# Shaping an antibody against a DUF1273 family protein

The target is a bacterial protein of the DUF1273 family, and the sequence here may cover just one domain. The site is almost entirely helical, with many charged side chains and a pair of neighbouring phenylalanines.

Target sequence: MENEKRLHRCCFTGHRLEKLSLSENEVKHLLEKAIDNAIADGYVTFITGMAKGTDIWAAEIVLEKKKRNDALRLICAIPHPDFEKRRGFFEERRYNRILKNADYVTIISDHYYRACYQKRNEWMVDRSSLVIAV

The binder is an antibody Fv, which starts as: VH: QVQLVESGGNVVQPGRSLRLSCTASGFTFSSYNMHWVRQAPDKGLEWVAIIKASRGNKFYADSVKGRFTISRDNSKDTLYLQMNSLRAEDTAVYYCAKEMLDPDGGVYFDVWGQGTTVTVSS VL: DIQMTQSPSTLSASVGDRVTITCRASQSVLDLLAWYQQKPGKAPKLLIYKASSLQSGVPSRFSGSGSGTEFTLTISGLQPDDFATYYCQQDLTSITFGQGTKVEIK

The predicted pose of the binder on its target:
């Protein structure tokens, strides 16, 4: 049951893409193409780590596609409850809108500790059979 | 009725300062995020700044960051914009705008003042 | 910043006409889009928020549609009070407005 469901799940890497000299718009086009390819291959569930940059953009793309495809699901995996702190005004609004519209939100740890980001990433990979990296 | 009234617009030379005020009435001022939006002559609208309902959370457009300061006095139902080091490109009608409450987090301006005119010229 | 481009820049129409104004975003703004009406010497007035939700007190002849990068404002049965300039606005990564569409009497 879980192994069968895992075959239809993918997750995104939380790596910051500012170091790739690509614009937000360029990265979002690559993400959209990757997400479309995954959907065509039978993936219906997408897990985002909610990190600034790629994770947020990927989540928004999935939510937009969900409006026209009821089979799609978005899962947010958050390392600790205060993960949204230090975001700017517009970034905080994007973060909270994604959480409100996600199908499932899980918080990996009750509090911050050094390895909680690693544990969040492990949780995501363990439940996926595809990793989308841009 | 819900009303916003701006004041303090003037004609000033480049490099000078002005302080704009916006007096609110007909709603609980302290509960709403407030904004400044400007419009240069025969041009479109440009967002300038926000101050959140909670004090201390302020954000600015890049074009004014470091020169303009938004503030509020909830005891007087008044919003302020301190404009320092004014430039010719700051010439505009300045509107005070109230952010609509939106449970989905969108920023929409449901009430605007009539504006106050700032002209920066030699 | 996300650029918002409106078309047409100017539109001539008669009372009773069906009028459509288009707003295009340089990247997806989801449904985070508003439409404003502005008459000369007056402040803007909110018409539509969240792409398609009609603001209280706005006549039902106004409607909005679209999502992502392309949005439309439609006025069904243009009235004399509707001759004005219309602006779209997004709030995803800052707040930016379209350059405006002036609707003039033919």
């Amino acid at each position: 049951m879980e192994n069968e469901k895992r075959l239809h799940r993918c997750c995104f890497t939380g790596h910051r893409l500012e170091k790739l000299s690509l614009s937000e718009n360029e990265v979002k086009h690559l993400l959209e193409k990757a997400i479309d390819n995954a959907i065509a291959d039978g993936y219906v569930t997408f897990i985002t780590g909610m990190a600034k940059g790629t994770d947020i953009w990927a989540a928004e793309i999935v939510l937009e596609k969900k409006k026209r495809n009821d089979a799609l699901r978005l899962i947010c995996a958050i390392p600790h409850p205060d993960f949204e702190k230090r975001r700017g005004f517009f970034e905080e609004r994007r973060y909270n809108r994604i959480l409100k519209n996600a199908d499932y939100v899980t918080i990996i740890s009750d509090h911050y500790y050094r390895a909680c980001y690693q544990k969040r990433n492990e949780w995501m990979v363990d439940r996926s059979s595809l990793v989308i990296a841009v | 009725q819900v009303q916003l009234v701006e004041s303090g617009g003037n004609v000033v030379q480049p490099g000078r300062s002005l302080r704009l005020s916006c007096t609110a009435s007909g709603f609980t001022f302290s509960s709403y995020n407030m904004h400044w939006v400007r419009q240069a002559p025969d041009k479109g609208l440009e967002w300038v700044a926000i101050i959140k309902a909670s004090r201390g959370n302020k954000f600015y457009a890049d074009s004014v960051k470091g020169r303009f300061t938004i503030s509020r006095d909830n005891s007087k139902d008044t919003l302020y914009l301190q404009m320092n080091s004014l430039r010719a490109e700051d010439t505009a009608v300045y509107y005070c705008a109230k952010e609509m409450l939106d449970p989905d987090g969108g920023v929409y301006f449901d009430v605007w003042g009539q504006g106050t005119t700032v002209t920066v010229s030699s | 910043d996300i650029q918002m481009t409106q078309s047409p820049s100017t539109l001539s129409a008669s009372v009773g006409d069906r009028v459509t104004i288009t707003c295009r975003a340089s990247q997806s703004v989801l449904d985070l889009l508003a439409w404003y009406q502005q008459k000369p010497g007056k402040a803007p007035k909110l018409l539509i928020y969240k792409a398609s939700s009609l603001q209280s007190g706005v006549p039902s002849r106004f409607s909005g549609s679209g999502s992502g990068t392309e949005f439309t404002l439609t006025i069904s049965g243009l009235q004399p009070d509707d001759f004005a300039t219309y602006y779209c606005q997004q709030d995803l990564t800052s707040i930016t407005f379209g350059q405006g569409t002036k609707v003039e009497i033919k």

Binder residues carry a VH or VL label, and numbering runs sequentially along each chain instead of following an antibody scheme. All structures and binding effects here are computed, and none has been tested experimentally. Each round makes one or more swaps in the parent, the best design up to that point.

## The CDR3 loops

Problem 1: What does VH P103W do to affinity for the target?

Solution: It lowers predicted affinity, so the parent stays. VH P103, in CDR-H3, makes a backbone hydrogen bond to target K100. Tryptophan keeps it but finds nothing new for its large ring to touch, while VL S28 gains a backbone hydrogen bond to target K28. These contacts don't explain the loss.

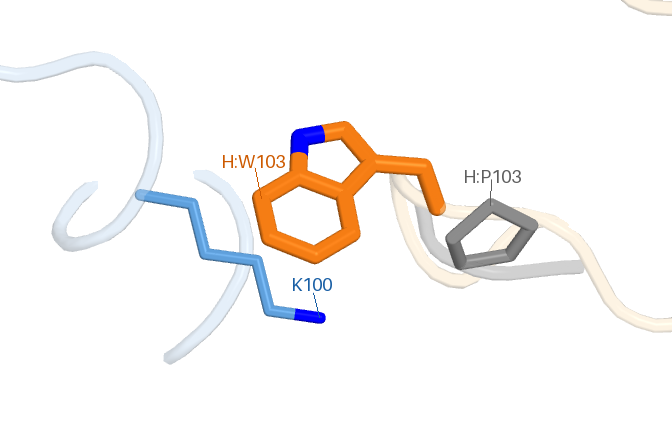
VH P103W beside target K100, with the old side chain in gray, the new one in orange and the target in blue. The close-ups each come from a single predicted structure, whose polar contacts are dashed; the description keeps to bonds found in a majority of the models.

Problem 2: Should the VL T93D/S94T variant bind worse than the parent?

Solution: Yes, it is expected to, and both swaps are dropped. In CDR-L3, VL T93 only grazes target F90 and R94, and VL S94 grazes F90. The variant cannot be placed reliably on the target, so the cause is unclear and neither swap can be blamed alone.

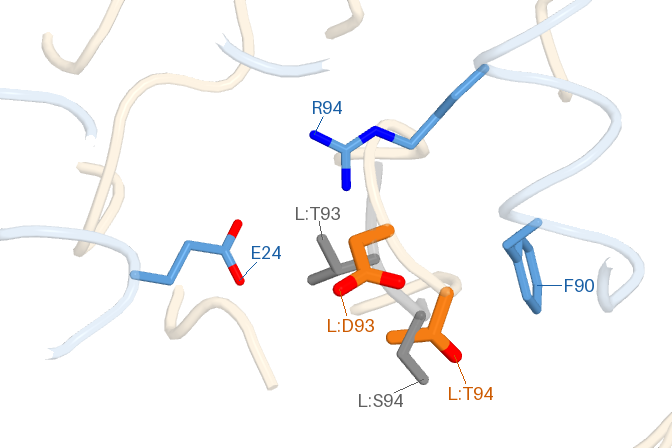
VL T93D/S94T with target E24, F90 and R94.

Problem 3: How should VH F109L with VL I95V rank against the parent?

Solution: Level in predicted binding, so the parent stands. VH position 109 has no lasting target contact with either side chain. At VL 95, the smaller valine rests against target F90 just as isoleucine does. VH V107 loses its packing against target F89 and R93, with no evident net cost.

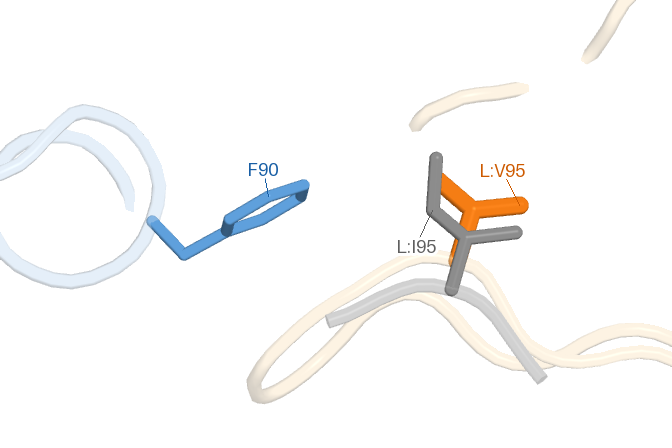
VL I95V next to target F90.

## CDR-H2 and its neighbours

Problem 4: How does VH K52W/S54K change binding?

Solution: It erodes predicted binding and is discarded. VH K52 lies against target F89 and forms a salt bridge with E92, while VH S54 has no stable contact. Removing that bridge may contribute, but the variant's placement is too uncertain to tell.

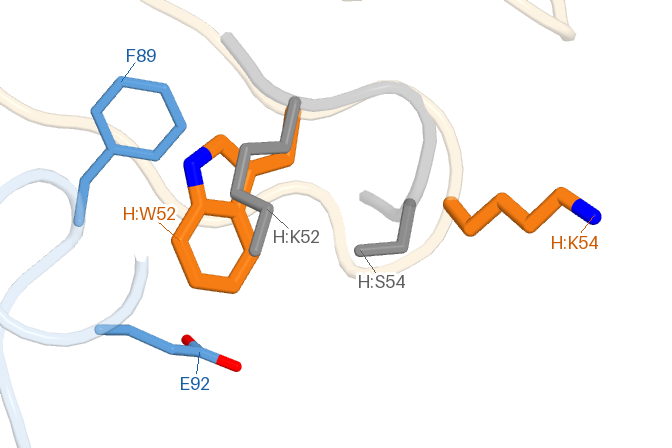
VH K52W/S54K with target F89 and E92.

Problem 5: What happens to binding if we go with VH F59Y/G105L?

Solution: It is predicted to improve, and this variant becomes the parent. VH Y59 covers target G88 and F89 as phenylalanine does. VH L105 keeps glycine's backbone hydrogen bond to target R93 and adds packing against N96 and R97. Nearby, target K100 trades its hydrogen bond with VH P103 for a salt bridge with VH D102.

Leucine plausibly helps by filling space that glycine leaves empty, since even arginine offers a carbon stem to lean on. Still, no variant separates the two swaps.

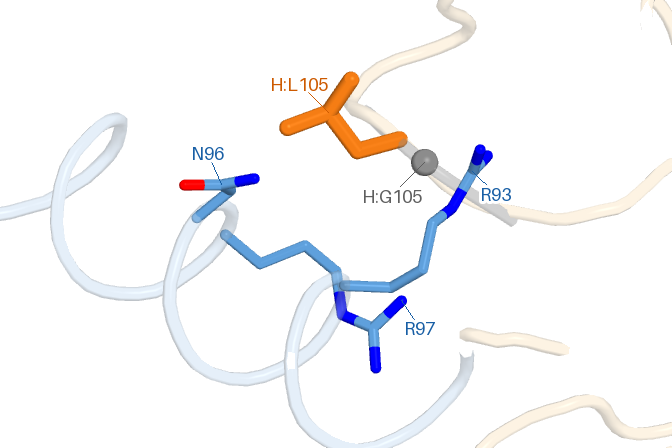
VH G105L among target R93, N96 and R97.

Problem 6: What does VH I50A/Y59W do to affinity?

Solution: Nothing meaningful; computed affinity holds steady and the parent is kept. VH A50 still touches target F89, and VH W59 still covers G88 and F89. That target ring gains VH H35 as a neighbour and loses VH K52, suggesting that it can be enclosed in several comparable ways.

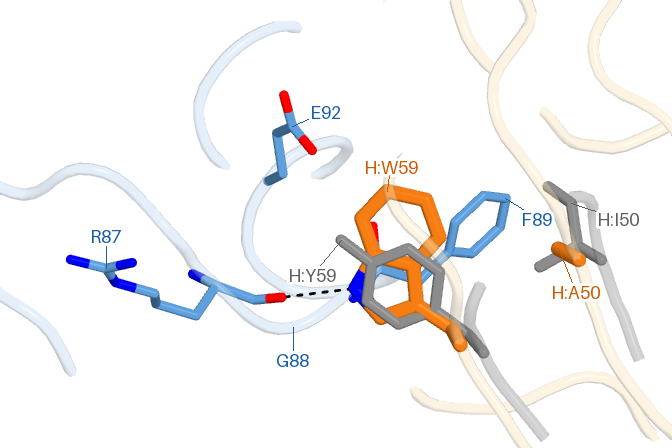
VH I50A/Y59W with target R87, G88, F89 and E92.

## Around the target's glutamates and arginines

Problem 7: Should VL L92Y/T93V bind worse than the parent?

Solution: No, it is predicted to bind about the same, and it is not carried forward. VL L92 leans on target R94. Tyrosine keeps that contact, adds packing against E60, hydrogen bonds to K28, E60 and R94, and makes a backbone hydrogen bond to R97. VL V93 settles onto target R94, which threonine only brushes.

Meanwhile, VH K52 comes off target F89 and VL L30 comes off target E60. Those losses, plus the cost of stripping water from polar groups, may cancel the gains.

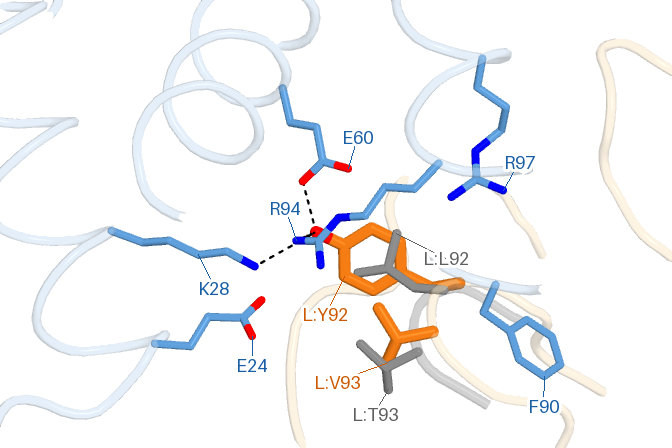
VL L92Y/T93V with target E24, K28, E60, F90, R94 and R97.

Problem 8: Where should VH K52Y with VL L92D rank against the parent?

Solution: Far below it in predicted binding, so neither swap stays. The pair removes the lysine that bridges to target E92 and the leucine that rests on target R94. Aspartate might seem a natural partner for arginine, but target E60 is also nearby and could repel it. With no dependable model of the complex, that remains a guess.

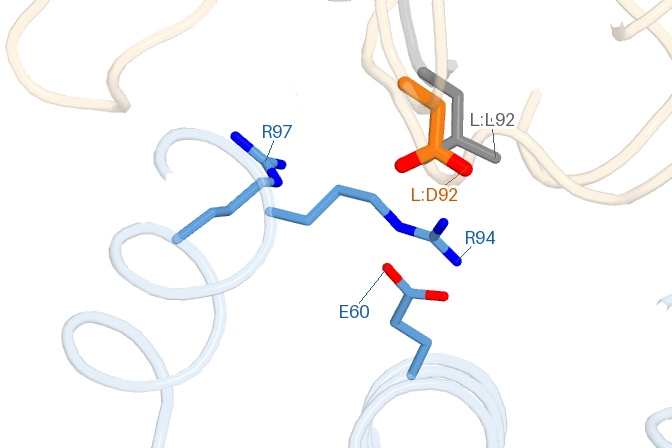
VL L92D with target E60, R94 and R97.

Problem 9: Briefly, how does VH K52H change binding?

Solution: It weakens modelled binding, and the parent keeps its lysine. Histidine preserves the packing against target F89 but loses the salt bridge to E92, as suits a shorter, mostly neutral side chain. No other binder residue takes over that bridge, which is a likely reason for the drop.

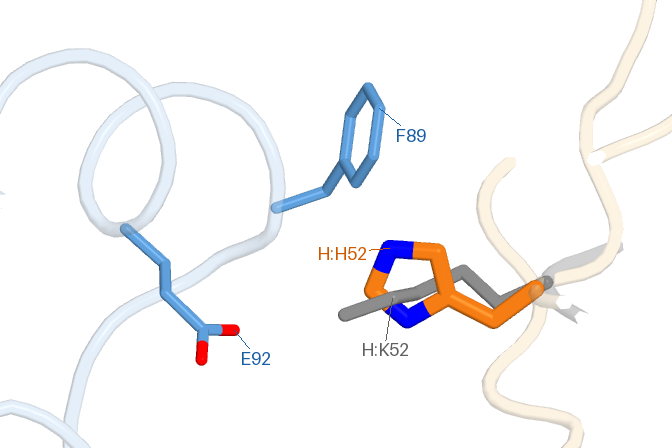
VH K52H beside target F89 and E92.

Problem 10: What happens to binding with VL L30K?

Solution: It is predicted to get much weaker, and the swap is rejected. VL L30, in CDR-L1, sits against target E60. Lysine offers an opposite charge, yet the variant has no trustworthy placement on the target. Leucine's branched, nonpolar shape may matter more here than charge pairing.

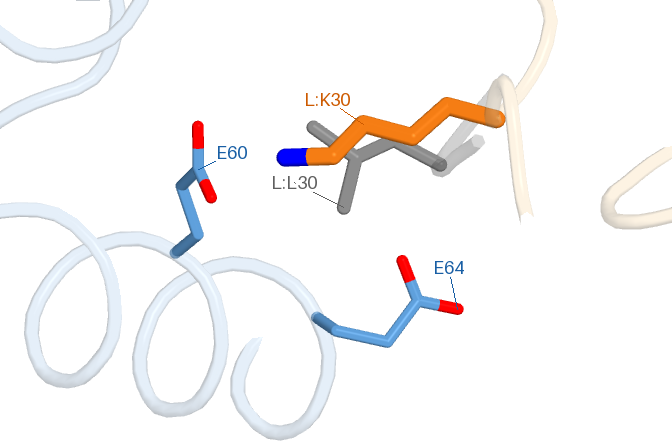
VL L30K near target E60 and E64.

Problem 11: What does VH K52E do to affinity?

Solution: It raises predicted affinity, giving a new parent. Glutamate keeps the contact with target F89, but replaces lysine's salt bridge with a negative charge close to target E92. Ordinarily that would be unfavourable. Here, though, VH R55 forms its own salt bridge with E92.

One reading is that target E92 benefits from a positive partner, wherever in the loop it comes from. The glutamate variant supplies a replacement, whereas the histidine variant does not.

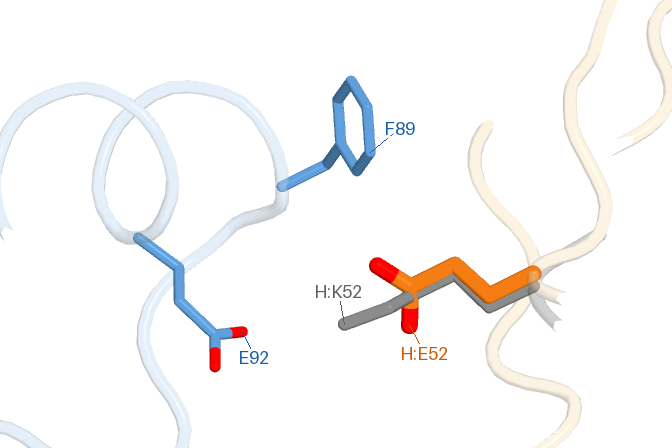
VH K52E beside target F89 and E92.

Problem 12: Should VL D91Y bind worse than the parent?

Solution: No, it is expected to bind better, and it takes over as parent. VL D91 only skims target F90 and R97, whereas tyrosine makes a backbone hydrogen bond to R97. The ring may help indirectly by settling the loop, or removing a poorly paired charge may be what counts.

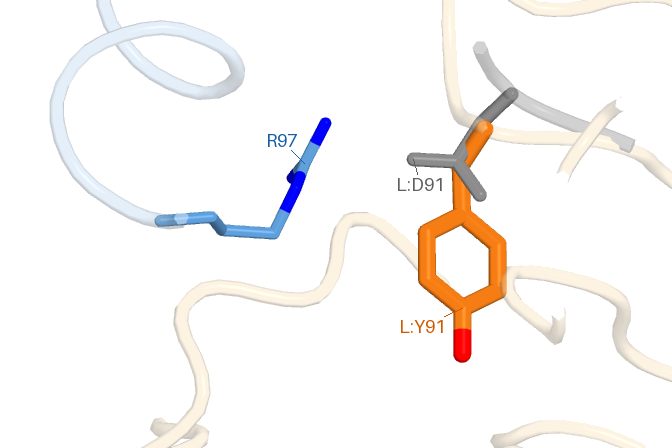
VL D91Y next to target R97.

## CDR-L1 and the target's helices

Problem 13: How should VL L30K rank against the current parent?

Solution: Far below it in computed binding, so leucine stays. In this parent VL L30 lies against both target E60 and E64, while lysine holds no persistent contact with the target. The packing goes and no salt bridge replaces it, perhaps because the flexible, charged side chain prefers water.

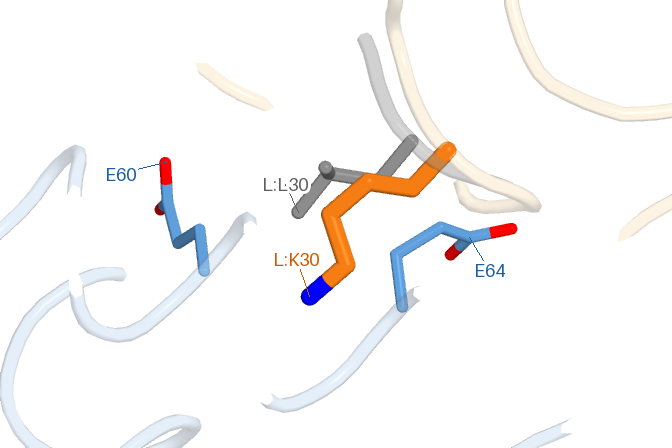
VL L30K with target E60 and E64.

Problem 14: In short, how does VL Q27S change binding?

Solution: It leaves predicted binding about as is, and the parent is retained. VL Q27 hydrogen bonds to target K28, while the shorter serine makes only glancing contact with E24, N25 and K28. The bond seems to be worth little, possibly because water can stand in for it.

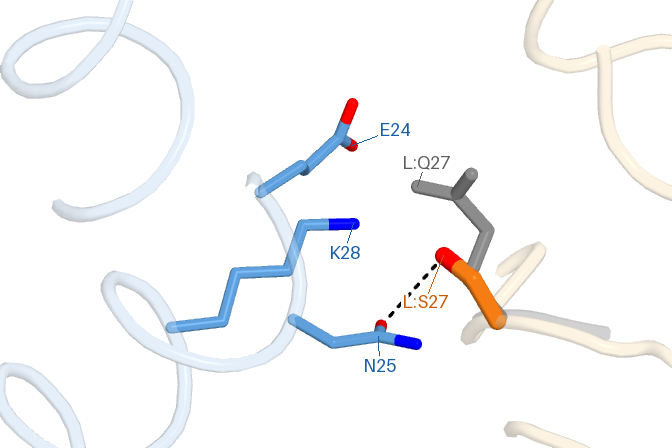
VL Q27S near target E24, N25 and K28.

## The phenylalanine patch

Problem 15: What happens to binding if we go with VL I95L?

Solution: Nothing really; modelled binding is roughly unchanged, and isoleucine remains. Both side chains nestle against target F90. Together with the valine in round 3, this suggests that the position accepts several aliphatic shapes.

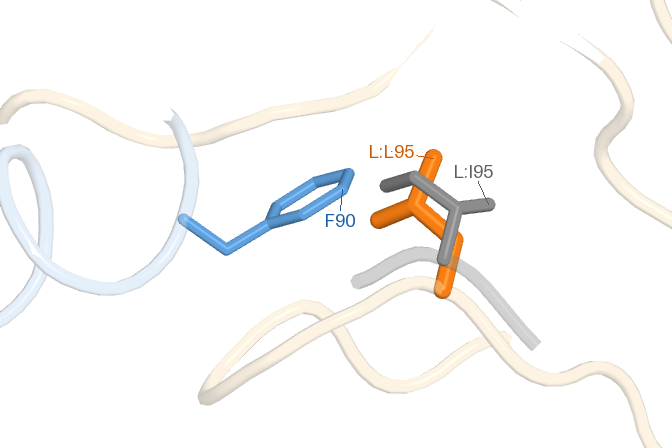
VL I95L against target F90.

Problem 16: What does VH V107D do to affinity?

Solution: It sharply lowers predicted affinity, so valine stays. VH V107 packs against target F89 and R93. Aspartate gives that up for a salt bridge with R93, and VH L105 loses its packing against target R97.

Other changes look helpful. VH D104 and VL S28 gain backbone hydrogen bonds to target R97 and K28 respectively, VL T93 hydrogen bonds to target E91, and VH E52 no longer sits close to target E92. The likely lesson is that these cannot repay the lost packing and the cost of putting a charge beside a nonpolar ring.

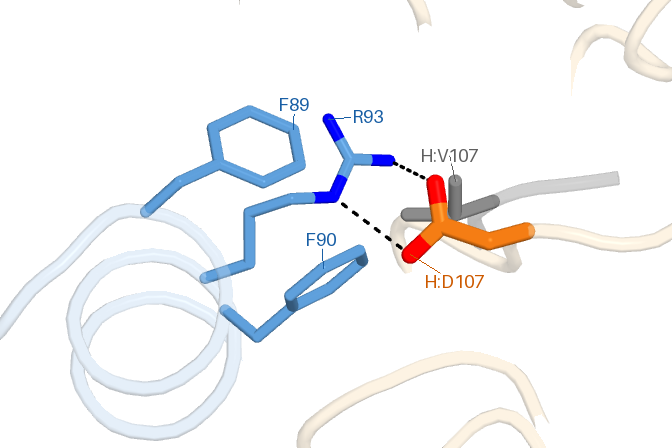
VH V107D with target F89, F90 and R93.

## The whole interface

The best design comes from round 12 and carries VH K52E/F59Y/G105L and VL D91Y. It is predicted to bind far better than the start, and its interface is modelled with confidence.

Final sequence: VH: QVQLVESGGNVVQPGRSLRLSCTASGFTFSSYNMHWVRQAPDKGLEWVAIIEASRGNKYYADSVKGRFTISRDNSKDTLYLQMNSLRAEDTAVYYCAKEMLDPDLGVYFDVWGQGTTVTVSS VL: DIQMTQSPSTLSASVGDRVTITCRASQSVLDLLAWYQQKPGKAPKLLIYKASSLQSGVPSRFSGSGSGTEFTLTISGLQPDDFATYYCQQYLTSITFGQGTKVEIK

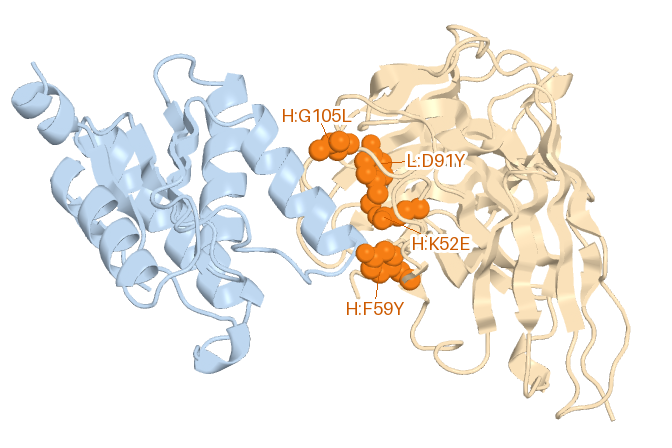
The final complex, with the target in pale blue, the binder in pale orange and the side chains that differ from the start as orange spheres.

## What this target wants

The predictions favor nonpolar cover for target F89 and F90, supplied by VH W47, I50, Y59 and V107 and by VL I95. Size appears negotiable at VL 95, and at VH 50 and 59 when changed together. Along target R93 to R97, they favor leucine at VH 105, though it is only tried alongside VH F59Y, and tyrosine over aspartate at VL 91. VL L32 and L92 add packing against the target's arginines, and VL 30 does better with leucine than lysine despite facing glutamates.

Salt bridges accompany this packing: VH E99 with target R93, VH D104 with target K100, and VL D31 with target K67. None is tested by a direct swap. At VH 52, glutamate is the best residue tried, possibly through its effect on VH R55.

The predictions argue against trading packing for an apparent charge match, as in VL L30K and VH V107D. They also disfavor tryptophan at VH 103, histidine at VH 52, and the paired swaps that put larger rings at VH 52 or aspartate at VL 92 or 93. Extra hydrogen bonds do not guarantee better predicted binding, so preserve the nonpolar contacts first.